# Side chains at the interface: a minibinder for a response regulatory domain

The surface our binder covers is mostly one helix of the target, with a little help from nearby loops and the start of another helix. Hydrophobic side chains run along this patch, and acidic ones sit toward either end. The target is a response regulatory domain-containing protein from Acetobacteraceae, and the binder is a helical miniprotein of 93 residues.

Target sequence: MNASLAVLVVEDDFLIRTCLMEFLQDSGMAVREAENCAEAAEAVRSEPVLHALVADLTLPDGDGMAITHLARDKWPDLPVIYISGHGALRRDETSGDPARDRFISKPYTLASILEAIEDMTGSSTS

Starting binder: SRREMRRYRRIARQARRMASRVGRHIYQHLRRRGLARDPRLARRQMRRLVRILLEMMLGDLLDNPEIRAAAAEAEDEFVEEVMNDYLEAAAAD

Modelled complex:
């Protein structure tokens, strides 16, 4: 295949972020990482293409949802996977379209993130 | 079951490869912060890395006591392998 899925991963924990990056890269994706909202915003501005965003909702300099708004100014239908603390986000942030917005609670498996990306982008696991 | 243990072995092989690569990133991270000379801190970070990786890759397989025991042994083995790579890199600096 000529084009890899381009994914932005936003996660402030260095170990968790590196595990996500390595796993998605091992699965054939082109991964850009960011440790906070400021870096994510820079990545959105500089990247020519993104197919999916994986964002922790709790970041040191803001809410991961703000990154979604910025990214969707550039890619209106960008699939976004939000990683949340257990139980915190179901009440008022779950009214979105599951084809575009998907919430995964901690603890999660790396495979569940990959499956979500593939499902939302229309890619098949081979 | 035998099916679960086969899945575990496949995932554990992948985790071993990933632990090596992620361990290199930890070394670079610690070096940038001036912390690469503290082997006790490094070992704590490598064990945390390996534990996170195994938990994130194995998921519900860890509900199986045999797999939980095998994963605990693998954690010790992976930590030693990653620490050997870390100490070798630190000595080269």
């Amino acid at each position: 295949m000529n084009a890899s899925l381009a994914v932005l991963v936003v996660e402030d924990d260095f170990l968790i972020r590196t595990c996500l990056m390595e796993f998605l890269q091992d699965s054939g994706m082109a991964v850009r990482e960011a440790e906070n909202c400021a870096e994510a915003a820079e990545a959105v501005r500089s990247e020519p293409v993104l197919h999916a965003l994986v964002a922790d909702l709790t970041l040191p300099d803001g809410d991961g949802m703000a990154i979604t708004h910025l990214a969707r100014d550039k890619w209106p239908d960008l699939p976004v996977i939000y990683i949340s603390g257990h139980g915190a986000l179901r009440r008022d942030e779950t009214s979105g379209d599951p084809a575009r917005d998907r919430f995964i609670s901690k603890p999660y498996t790396l495979a569940s993130i990959l499956e979500a990306i593939e499902d939302m982008t229309g890619s098949s696991t081979s | 079951s035998r099916r679960e243990m086969r899945r575990y072995r496949r995932i554990a092989r992948q985790a071993r490869r990933m632990a090596s690569r992620v361990g290199r990133h930890i070394y670079q991270h610690l070096r940038r912060r001036g912390l690469a000379r503290d082997p006790r801190l490094a070992r704590r970070q490598m064990r945390r890395l390996v534990r996170i990786l195994l938990e994130m890759m194995l998921g519900d397989l860890l509900d199986n006591p045999e797999i939980r025991a095998a994963a605990a042994e693998a954690e010790d083995e992976f930590v030693e392998e990653v620490m050997n790579d870390y100490l070798e890199a630190a000595a080269a600096d």

Every structure here is a model, and every statement about binding is a prediction drawn from it, with nothing measured.

Let's walk along the starting interface. On binder helix 1, Q14, R17, R21 and H25 make polar contacts with the target's acidic pair, E22 and D26. Binder M18 lies against target E22 and F23, while binder V22, I26 and H29 extend the contact toward target T18, L15 and F14. From helix 2, R48 pairs with target D13, and I52, L53, M56 and M57 cover hydrophobic ground.

We compare each variant with the reference, meaning the best design so far. Replacements always refer to the binder.

## 1. E73A

With E73A, predicted binding is unchanged. Position 73 sits on helix 3, where neither glutamate nor alanine keeps up a contact with the target, so removing the charge takes nothing obvious from the interface. The starting design remains the reference.

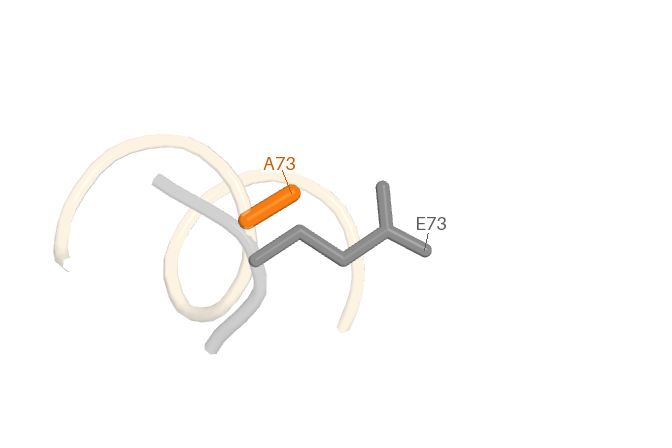
E73A has no target residue near enough to draw; in these close-ups the old side chain is gray, the new one orange and target residues blue. Each close-up shows one of several predicted models, with close polar atoms joined by dashes; only those that persist from model to model count as bonds in the text.

## 2. L49A

With L49A, predicted binding is improved. On helix 2, leucine only grazes target L15 and C19, and so does alanine. The difference appears a turn away, where binder I52 gains contact with target C19. Perhaps the smaller side chain lets its neighbor settle closer to the target. We carry L49A forward in the new reference.

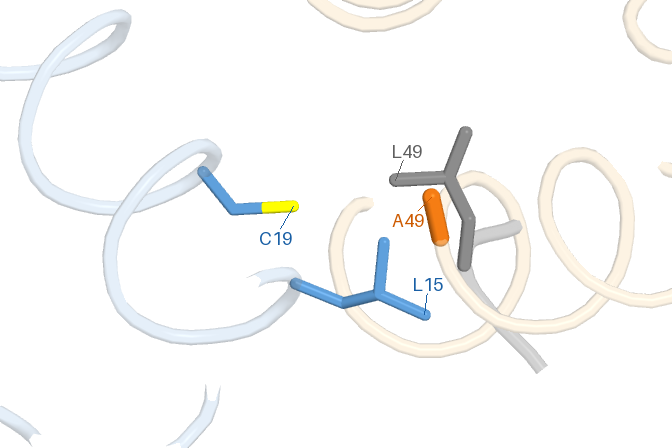
L49A beside target L15 and C19.

## 3. R48H

R48H leaves predicted affinity about where it was. Arginine on helix 2 forms a salt bridge with target D13 and leans on target L15. Histidine, shorter and usually neutral, keeps only the L15 contact. This suggests that the bridge contributes little overall, and we keep arginine.

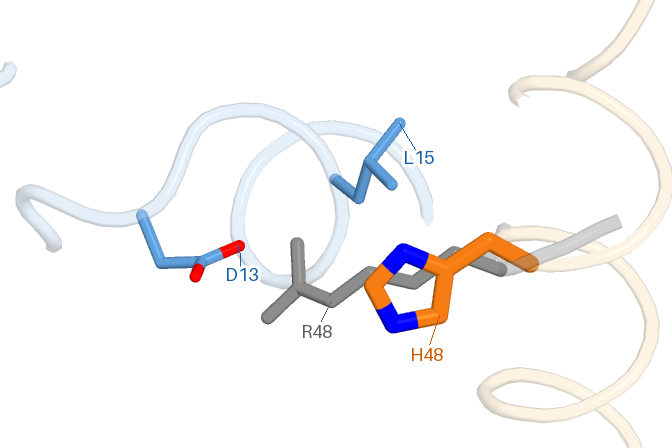
R48H with target D13 and L15.

## 4. H29Y

For H29Y, computed binding holds steady. Histidine on helix 1 rests against target F14, and tyrosine does the same. Either ring can offer a flat face to phenylalanine, and the larger one brings no apparent advantage. The reference stays as it is.

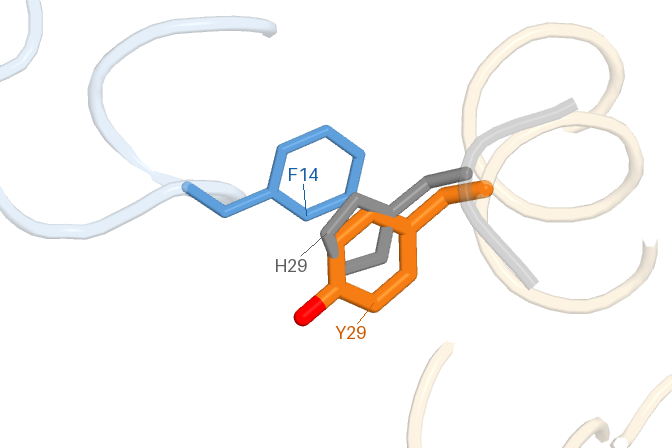
H29Y next to target F14.

## 5. L53D

With L53D, predicted affinity falls. Leucine on helix 2 sits snugly against target C19, whereas aspartate hardly reaches it. The likely cost is lost hydrophobic contact, together with a carboxylate placed in nonpolar surroundings, where it would give up water for little in return. We retain leucine.

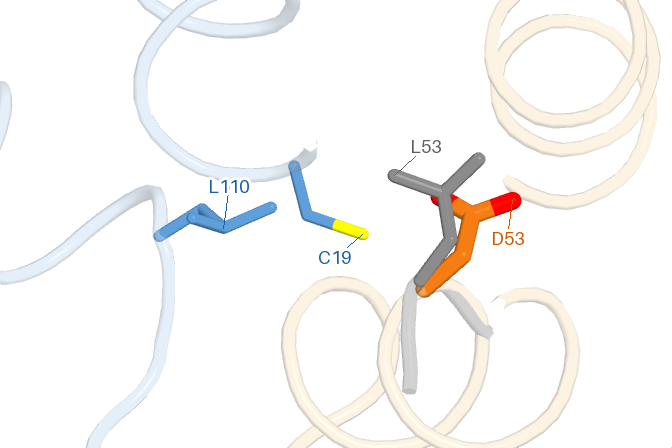
L53D with target C19 and L110.

## 6. I52M

I52M makes no real difference to predicted binding. From helix 2, isoleucine spans target L15, I16 and C19. Methionine keeps L15 and I16 but lets go of C19. Its flexible, hydrophobic chain seems an adequate substitute, and the reference keeps isoleucine.

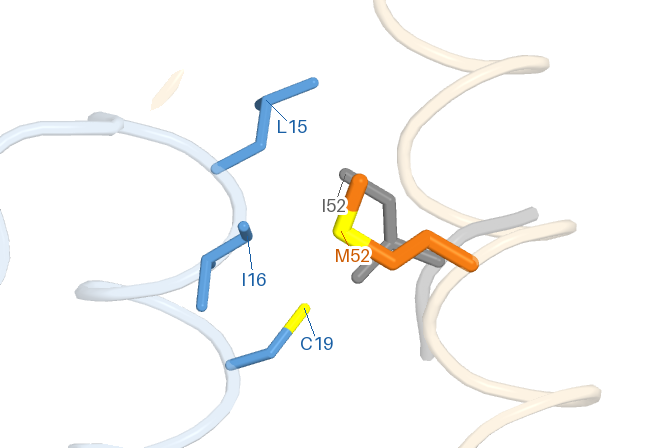
I52M among target L15, I16 and C19.

## 7. R17A

Predicted affinity stays level with R17A. Arginine on helix 1 forms a salt bridge with target D26, while alanine has no lasting target contact. Binder Q14 and R21 also engage D26, which may explain why the loss is tolerated. We stay with the same reference.

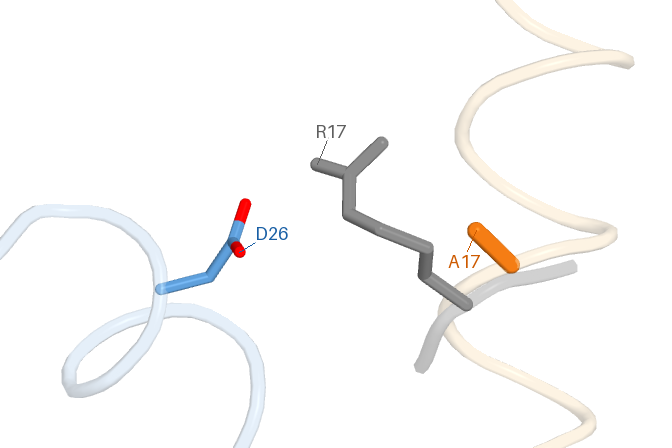
R17A opposite target D26.

## 8. I52V

With I52V, computed binding is about the same. Valine, one carbon smaller than isoleucine, loses target L15 and only brushes I16 and C19. Meanwhile, binder M56 picks up target I16, and binder R48 loses its bridge to target D13. The methionine may be compensating for the smaller side chain. We do not carry valine forward.

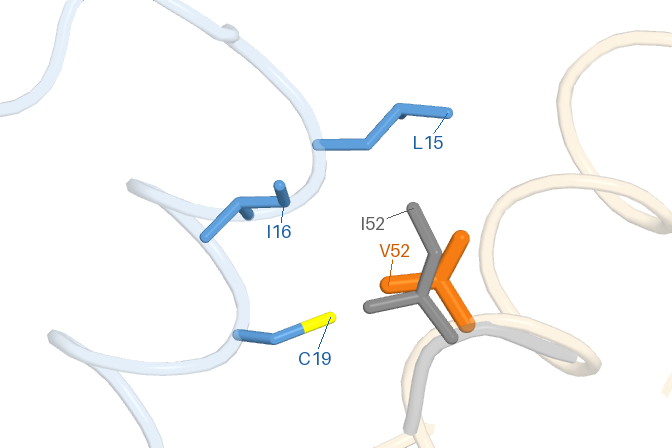
I52V with target L15, I16 and C19.

## 9. Q45L

Q45L leaves predicted binding unchanged. Glutamine on helix 2 just skims target L15, and leucine does no more. A hydrophobic side chain suits that neighbor in principle, but this position appears too peripheral to benefit. Glutamine stays.

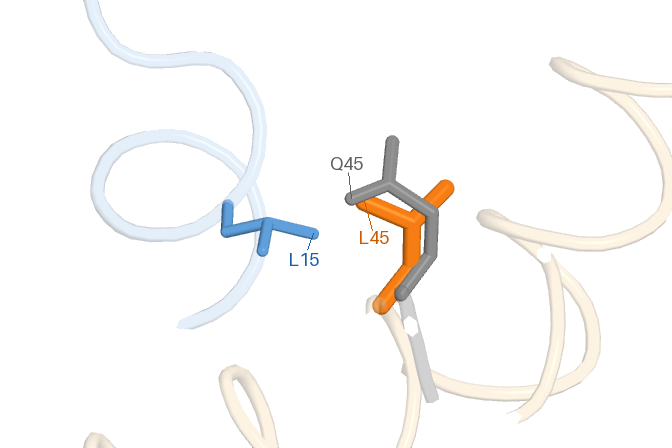
Q45L near target L15.

## 10. R17K

For R17K, predicted affinity neither rises nor falls appreciably. Lysine preserves the positive charge, yet it does not maintain arginine's salt bridge to target D26. Notice that even a conservative replacement can lose a contact, here at no evident cost. The reference is unaltered.

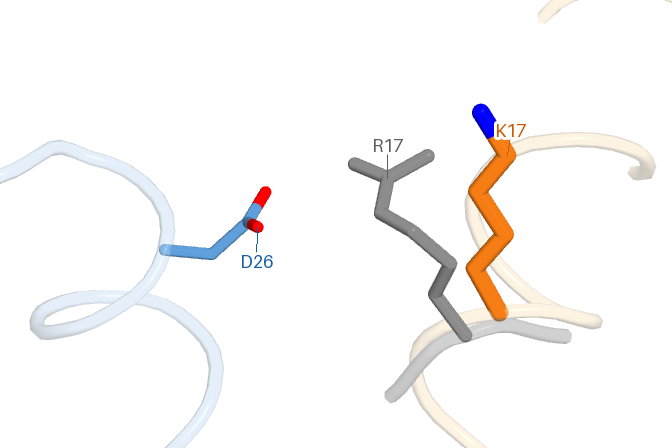
R17K with target D26.

## 11. H29M

Computed binding remains level with H29M. Methionine takes over histidine's contact with target F14, although binder I26 loses its own contact with that ring. Position 29 apparently does not need to be aromatic. We keep histidine.

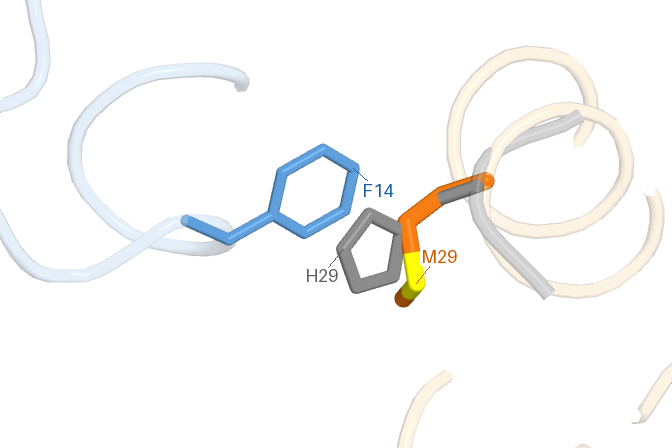
H29M beside target F14.

## 12. I67V

With I67V, predicted binding is again unchanged. This replacement trims a hydrophobic side chain on helix 3, and neither version engages the target in a sustained way. Any effect is presumably confined to the binder itself, and the reference stands.

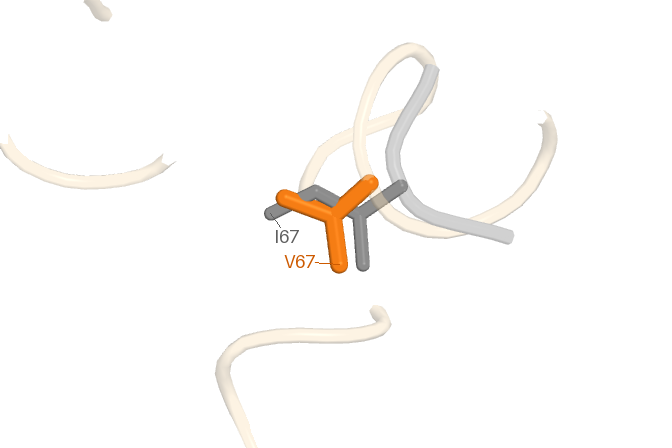
I67V, with no target residue close enough to show.

## 13. R17G

R17G gives much the same predicted affinity as the reference. The salt bridge to target D26 disappears with the side chain, and binder I26 comes away from target F14. Glycine also tends to destabilize helices, but no penalty shows in this comparison. Arginine remains.

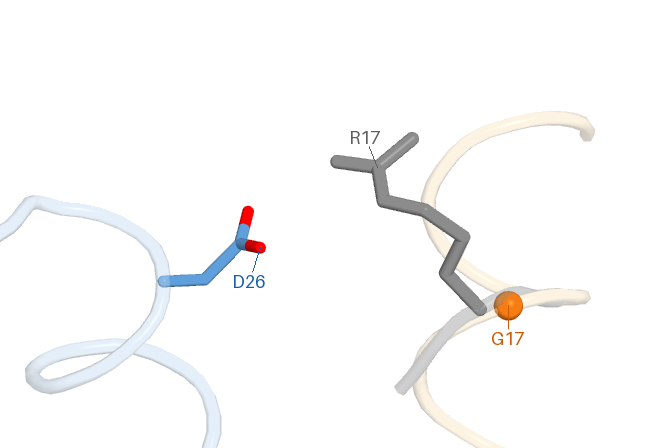
R17G across from target D26.

## 14. Q14N

With Q14N, computed binding holds its level. Glutamine on helix 1 hydrogen-bonds to target D26, which the shorter asparagine scarcely reaches. Binder R21 also loses its bridge to D26, and binder M57 loses contact with target F23. The contacts do not explain why these losses are tolerated. We keep glutamine.

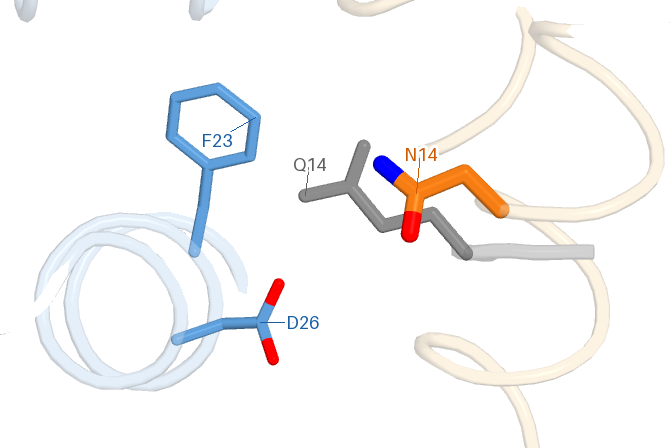
Q14N with target F23 and D26.

## 15. R17N

Predicted binding is unchanged by R17N. Asparagine makes no persistent target contact, so the bridge to target D26 goes, and binder I26 again parts from target F14. Taken with alanine, lysine and glycine, this suggests that the bridge from position 17 is dispensable. The reference carries on as before.

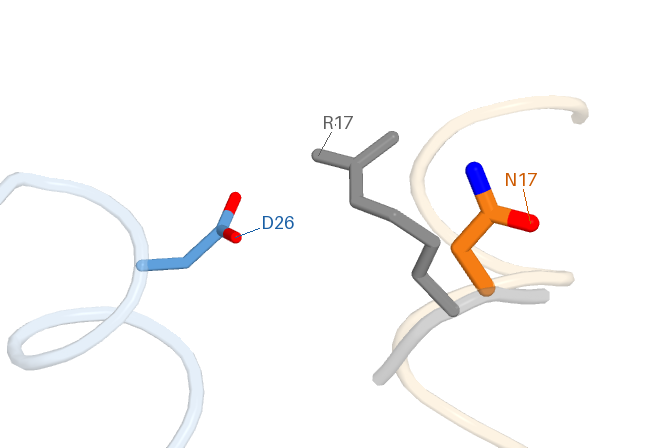
R17N near target D26.

## 16. H29W

H29W leaves predicted affinity essentially as it was. Tryptophan lies against target F14, as histidine does, while binder I26 loses that contact. Side chains of quite different sizes perform alike here, as we might expect at an open edge of the interface. Histidine stays.

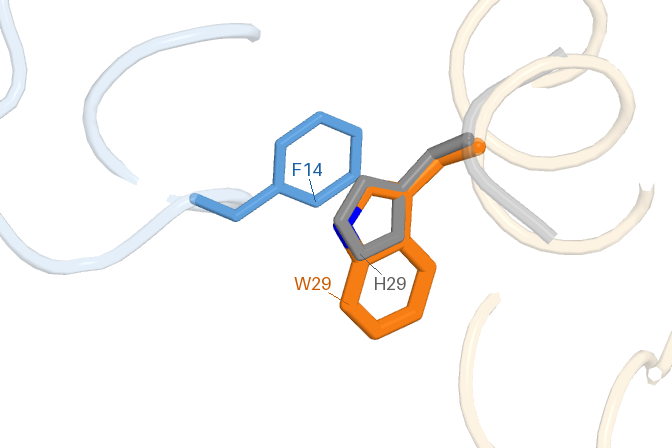
H29W alongside target F14.

## 17. M18L

With M18L, computed binding goes up. Methionine on helix 1 lies against target E22 and F23, and leucine keeps both while adding target D26. Its branched shape may fit better between the phenylalanine ring and the carbon portions of the acidic side chains. Leucine also has less flexibility to lose on binding, which could help. M18L joins L49A in the new reference.

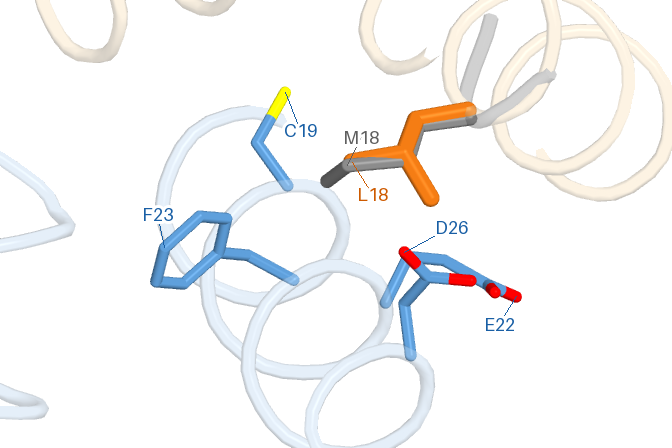
M18L with target C19, E22, F23 and D26.

## 18. Q28R

With Q28R, predicted affinity shows no clear movement. Neither glutamine nor arginine at this helix 1 position holds a contact with the target. Extra positive charge might seem attractive for an acidic surface, but here it finds no partner. We leave it out.

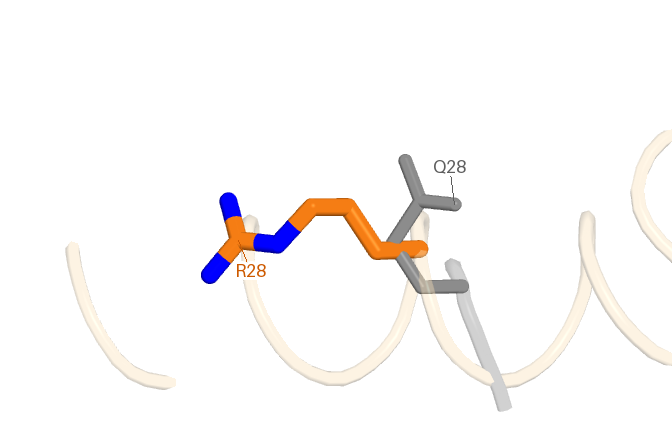
Q28R, with no target residue within drawing distance.

## 19. I52M

I52M, now on the reference containing M18L, leaves predicted binding unchanged. As before, methionine keeps target L15 and I16 and gives up C19. This time binder Q14 gains contact with target F23, while binder R48 loses its bridge to target D13. The position seems to accept methionine in both settings, and isoleucine stays.

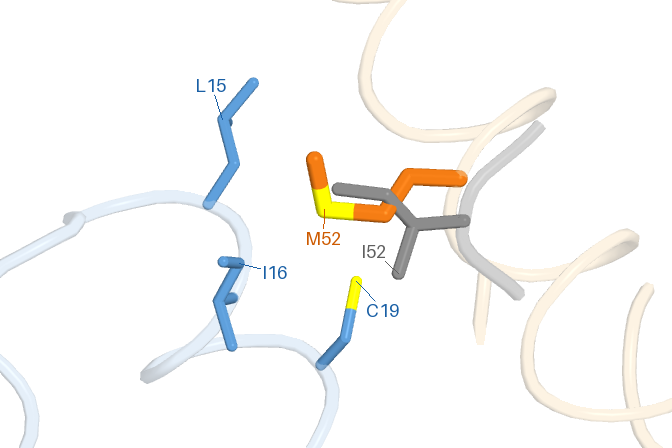
I52M shown against target L15, I16 and C19.

## The resulting design and what the target wants

The best design overall is L49A+M18L, and its predicted binding is greatly improved over the start.

Final binder: SRREMRRYRRIARQARRLASRVGRHIYQHLRRRGLARDPRLARRQMRRAVRILLEMMLGDLLDNPEIRAAAAEAEDEFVEEVMNDYLEAAAAD

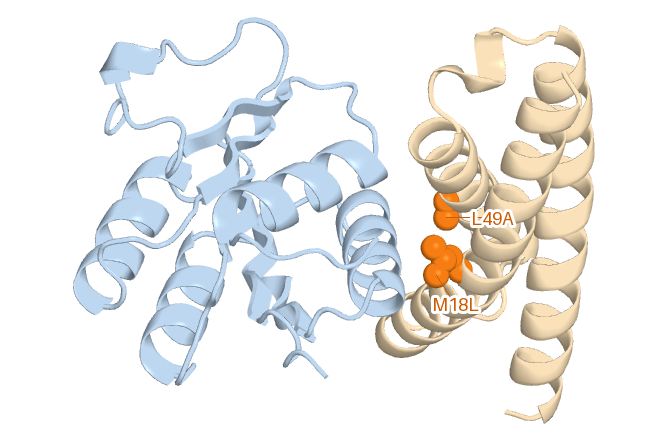
The whole final complex, with the target pale blue, the binder pale orange and the side chains of L49A+M18L as orange spheres.

So what should we take away? The predictions favor a hydrophobic interface carried by binder helices 1 and 2. They prefer leucine to methionine at position 18, against target E22, F23 and D26, and a small alanine to leucine at 49, beside target L15 and C19. At 53 they favor keeping leucine against target C19 and avoiding aspartate. Position 52 accepts isoleucine, methionine or valine, all of them hydrophobic.

Other binder residues support the modeled interface but are never varied, so their preferences remain open. R21 and H25 make polar contacts with target E22, while V22, I26 and M57 supply nonpolar surface. M56 lies against target Y108 and L110, and its backbone hydrogen-bonds to that of L110.

The periphery is more forgiving. Binder position 29 meets target F14 with a ring or with methionine, and the polar contacts from 14, 17 and 48 can each be lost with little predicted effect. Replacements with little or no reach to the target, at 28, 45, 67 and 73, bring no predicted gain. Above all, the predictions favor well-fitted nonpolar side chains along the target helix, with negative charge kept away from target C19.